Biochemist: The target is an OprD family outer membrane porin from Enterobacterales, possibly a single domain of it: MATDNVNNKSDNNLYDGVAWLQGMTLFYLNYPFEYRIEATQVKAAGSQGYFTTRLTPVYASSAGRMDFDWDSISDFNANGEKAVFFGVRYALDAQKLSGWSVGASYAFGWDVRPGSDPVYDQTKRIHESAVAVYLNYDLAKSGFFSGGKVKLRYVYYTNHSGMTGYSNGFNNTPQDQKNIKLTVTLPFSIIF

The starting design is a 64-residue minibinder: MEVEFTRETRLEDLSDDIVLVPVGVTLTIRDDDGNILRVTFYSYQGFNLDRDPEELAEALRALR

How does it sit on the target?

Structural biologist: Its third strand lies alongside a target strand, forming backbone hydrogen bonds with alternate target residues from A19 to L29. Binder L20 and Y44 rest against target F51, while binder I18 and N48 meet the target loop around Y15. These structures and all the outcomes are computed by a prediction model, not measured in an assay.

Biochemist: Call the best design so far the template. What happens with the binder mutations I to F at position 18 and F to M at position 41?

Structural biologist: I18, in the second strand, touches target L14 and Y15; F41, in the third, touches target M24. The step is predicted to be neutral, so the template stays. F18 keeps only Y15, and M41 still meets M24, suggesting that other hydrophobic side chains can serve here.

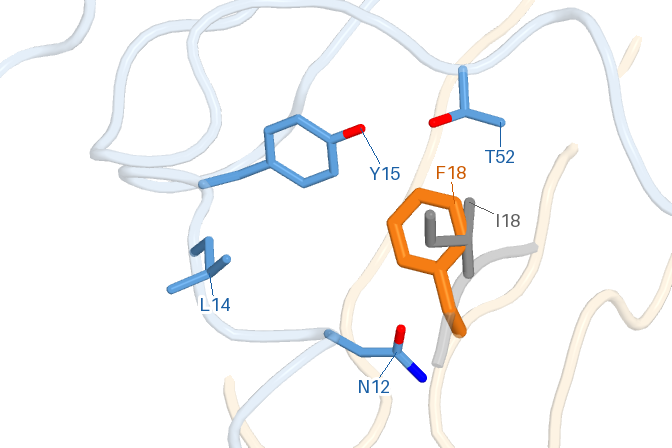
I to F at position 18 near target L14 and Y15, with the old side chain gray, the new one orange and target residues blue. The close-ups each come from a single predicted structure, whose polar contacts are dashed; the discussion ignores those that don't recur across predictions.

Biochemist: And D to I at position 13 with Y to F at position 44?

Structural biologist: D13, in the first strand, has no stable target contact. Y44 pairs with the backbone of target L21 and lies against F51 and M66. Expected affinity is unchanged. I13 stays off the target, and F44 keeps the tyrosine's contacts while adding target L55, so the hydroxyl seems dispensable. Contacts with target N13 and L14 drop away.

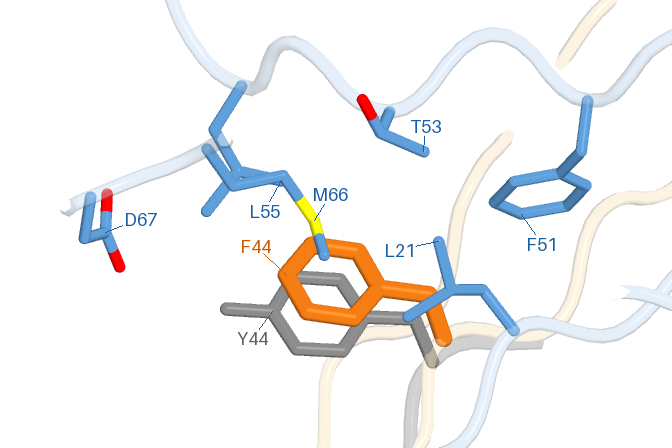
Y to F at position 44, with target L21, F51, L55 and M66.

Biochemist: What about Y to I at position 44 and Q to M at position 45?

Structural biologist: Y44 has those same partners, and its neighbour Q45 only grazes target A19, W20 and F51. This is an equally good predicted binder. I44 retains the backbone bond and F51 but loses M66, while M45 settles against W20. The loss and gain may offset each other.

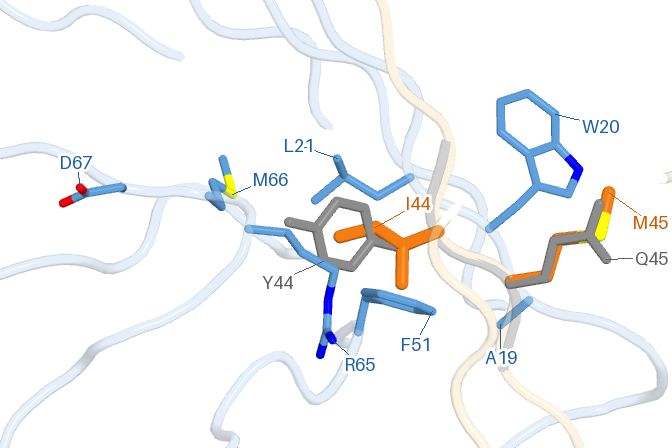
Y to I at position 44 and Q to M at position 45, with target W20, L21, F51 and M66.

Biochemist: How about P to R at position 22 with G to I at position 46?

Structural biologist: P22, in the second strand, makes no lasting contact, and G46 offers just a backbone hydrogen bond to target A19. The pair is expected to enhance affinity, and this design becomes the template. R22 forms a salt bridge with target D67. I46 keeps the backbone bond and nestles against target Y15 and F51, while binder R51 now reaches target D16. Isoleucine suits a strand and can cover aromatic surface that glycine cannot, but either mutation could account for the gain.

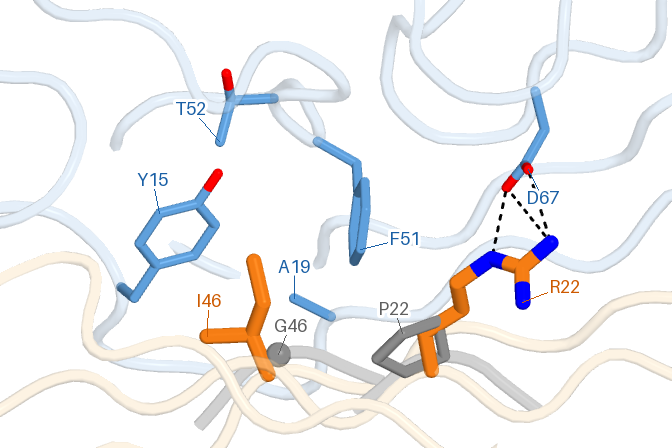
G to I at position 46 and P to R at position 22, with target Y15, A19, F51 and D67.

Biochemist: What follows from R to H at position 38 and R to A at position 51?

Structural biologist: R38 lies against target F27 and bonds to its backbone. R51, in a binder loop, does the same with target D16. The result is a poorer predicted binder and is set aside. H38 preserves the F27 interactions, whereas A51 has no regular partner. The loop may prefer a polar residue, though the histidine could also contribute.

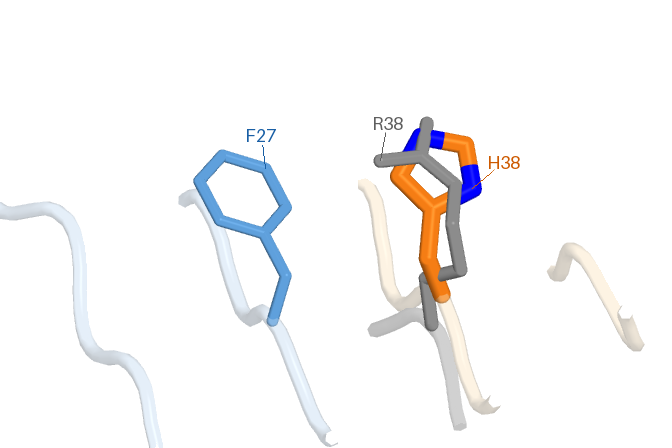
R to H at position 38, beside target F27.

Biochemist: And R to H at position 38 with R to L at position 51?

Structural biologist: The same arginines go, from beside target F27 and D16. This step is predicted to be strongly deleterious. H38 again holds F27, but L51 finds no partner, the binder shifts, and its I18 and L20 lose target Y15 and L55. Only position 51 differs from the previous variant, so a bulky hydrophobic group there appears more costly than a small one.

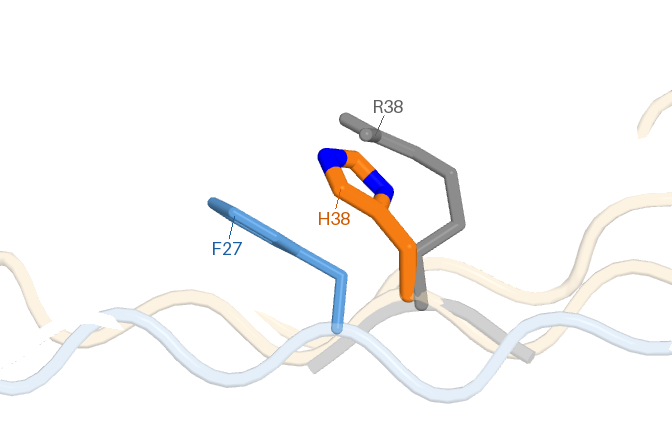
R to H at position 38, with target F27 alongside.

Biochemist: What do I to K at position 36 and Y to N at position 44 do?

Structural biologist: I36 touches target L29 and pairs with its backbone. Y44 now contacts target L21, F51, M66 and D67, hydrogen bonding to D67 too. Predicted affinity hardly moves. The K36 side chain meets target F27, and that of N44 keeps only F51. Both backbone bonds survive, which may explain the tolerance.

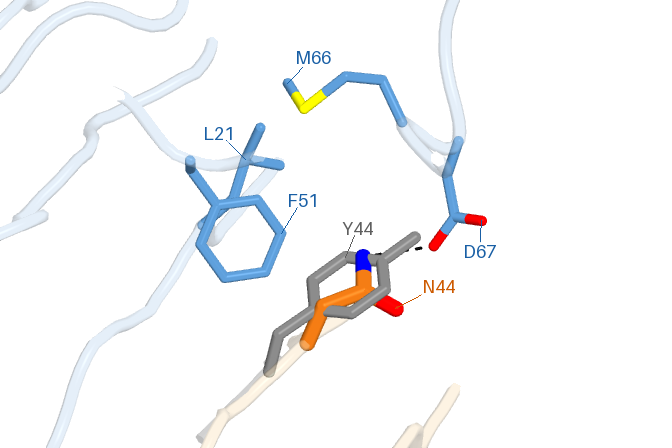
Y to N at position 44, with target L21, F51, M66 and D67.

Biochemist: What about F to L at position 41 and A to Y at position 59?

Structural biologist: In this template F41 only brushes target G23 and M24, and A59, in the binder's helix, has no target partner. The design is a better predicted binder, so both mutations carry forward. L41 rests against M24, and binder N35 and Q45 gain target N30 and W20. Y59 stays off the target. Leucine may fit the methionine better, but an effect of Y59 on the binder's own fold cannot be excluded.

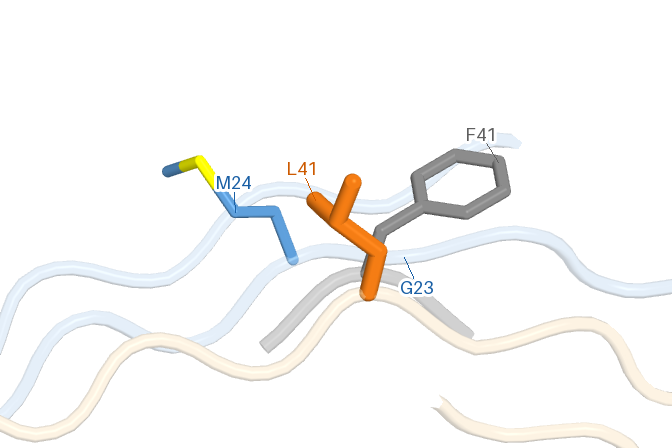
F to L at position 41, with target G23 and M24.

Biochemist: And E to L at position 12 with Q to M at position 45?

Structural biologist: E12, in the first strand, leans on target L55, and Q45 on target W20. The change is predicted to be neutral. L12 keeps L55, while M45 only skims A19 and W20. Extra hydrophobicity at these positions apparently adds little.

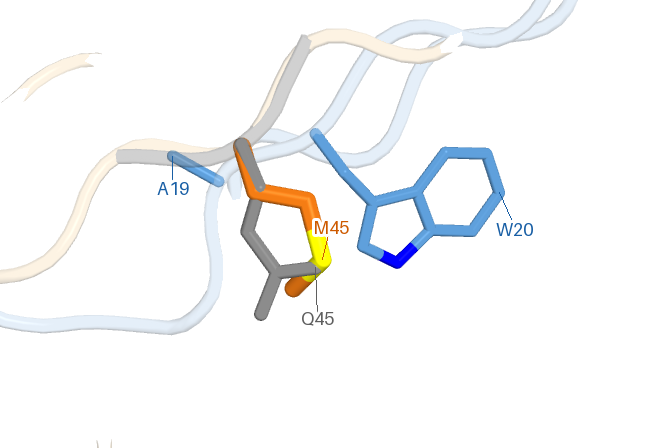
Q to M at position 45, with target A19 and W20.

Biochemist: How do I to Q at position 18 and G to E at position 24 fare?

Structural biologist: I18 touches target Y15; G24, also in the second strand, has no persistent contact. The predicted binder is neither better nor poorer. Q18 scarcely reaches the target, and E24 finds no partner. The salt bridge from binder R22 to target D67 disappears, suggesting that it is not essential.

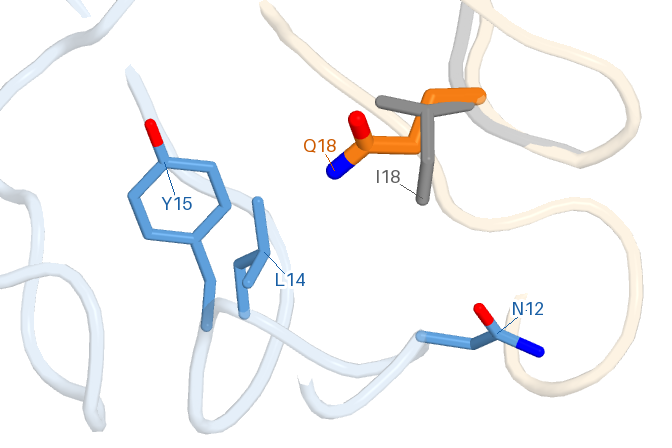
I to Q at position 18, with target N12, L14 and Y15.

Biochemist: What if I to Q at position 18 comes with N to D at position 48?

Structural biologist: Both original residues meet target Y15, N48 by a hydrogen bond to its backbone. Affinity is expected to stay about level. Q18 and D48 make only glancing contacts, while binder R51 picks up target N13 and G17. This stretch of the target may accommodate several arrangements.

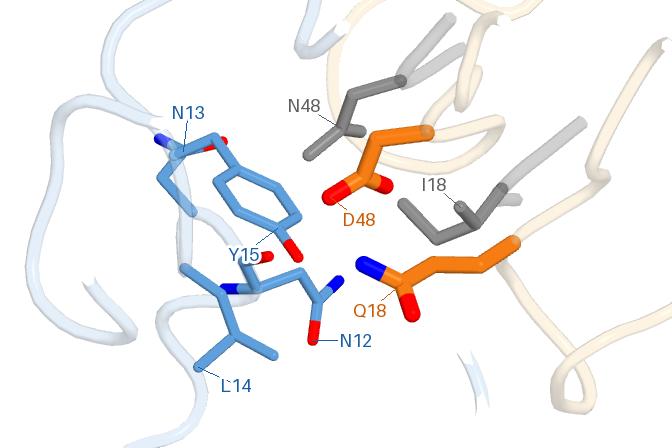
I to Q at position 18 and N to D at position 48, with target N12, N13, L14 and Y15.

Biochemist: And S to D at position 43 with Q to P at position 45?

Structural biologist: S43 lightly touches target L21 and Q22, and Q45 lies against target W20. The prediction is neutral. D43 hydrogen bonds to Q22, and P45 largely lets go of W20. Proline often disrupts strands, but position 45 supplies no backbone bond to the target, which may be why it is tolerated.

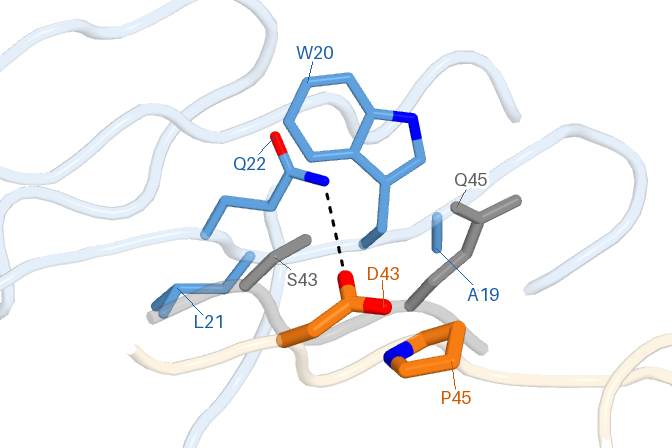
Q to P at position 45 and S to D at position 43, with target A19, W20, L21 and Q22.

Biochemist: What comes of I to V at position 46 and R to I at position 51?

Structural biologist: I46 contacts target Y15, A19 and F51, whereas R51 now only grazes target D16 and G17. This step is expected to reduce affinity sharply. V46 keeps Y15, F51 and the backbone bond but no longer packs against A19, and I51 has no stable partner. Such modest contact changes do not explain so large a drop. A hydrophobic residue at 51 is again suspect, though valine may share the blame.

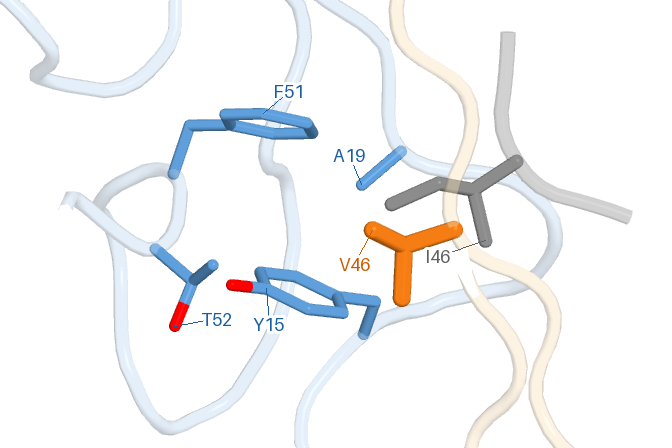
I to V at position 46, with target Y15, A19, F51 and T52.

Biochemist: How about Y to M at position 42 with R to D at position 51?

Structural biologist: Y42 pairs with the backbone of target G23 and also touches L21, M24 and D67; R51 skims the target loop. No real change in affinity is predicted. M42 keeps G23 and D67 and adds target F68. D51 makes no lasting contact, so polarity at this position probably matters more than positive charge or touching the target.

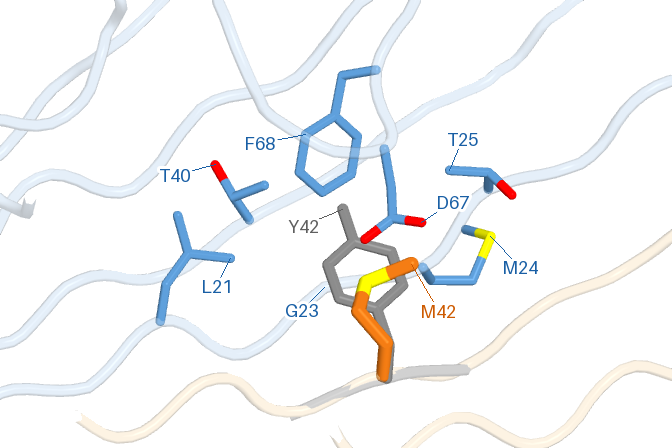
Y to M at position 42, with target L21, G23, M24, D67 and F68.

Biochemist: And L to A at position 37 with T to I at position 40?

Structural biologist: Binder L37 sits against target L26 and Y28, and binder T40 pairs with the backbone of target T25. Together the mutations are predicted to be neutral, and the template stands. A37 retains only faint contact, while I40 keeps the backbone bond and adds packing against T25, perhaps compensating.

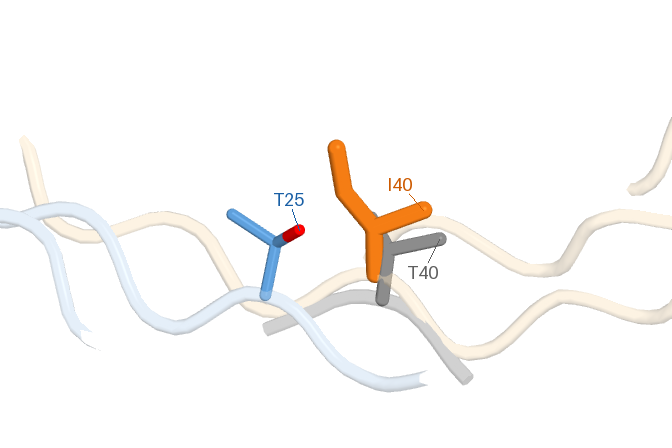
T to I at position 40, beside target T25.

Biochemist: Which design is best overall?

Structural biologist: The one combining P to R at position 22, F to L at position 41, G to I at position 46 and A to Y at position 59. It is a far better predicted binder than the starting design, with a confidently modelled interface.

Its sequence is: MEVEFTRETRLEDLSDDIVLVRVGVTLTIRDDDGNILRVTLYSYQIFNLDRDPEELAEYLRALR

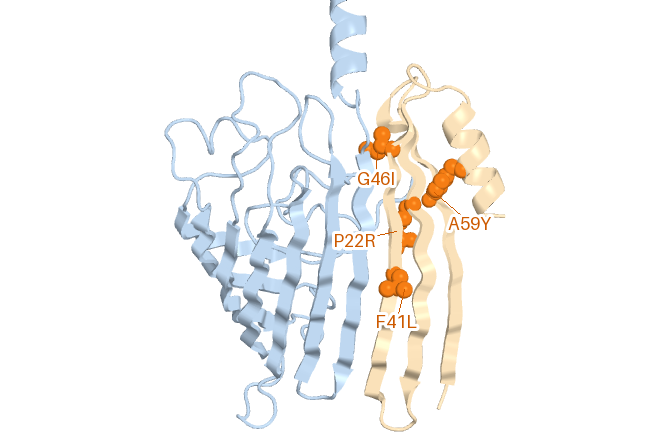
The final complex, with the target pale blue, the binder pale orange and side chains that differ from the start as orange spheres.

Biochemist: So what does this target want from a binder?

Structural biologist: The predictions favor a strand whose positions 36, 38, 40, 42, 44 and 46 pair with the target's backbone from L29 to A19. Around it, they favor hydrophobic side chains: isoleucine at 46 against target Y15 and F51, and leucine at 41 against target M24. Arginine at 22 complements target D67, although that bridge seems dispensable. The beneficial mutations arrive in pairs, so individual credit remains uncertain.

Binder L20 and Y44 also cover target F51, but position 44 accepts several side chains, as do 18 and 45. The predictions favor keeping loop position 51 charged, with either sign. Hydrophobic residues there, especially bulky ones, are the main thing to avoid, and histidine at 38 and valine at 46 deserve caution because they appear only in poorer predicted binders.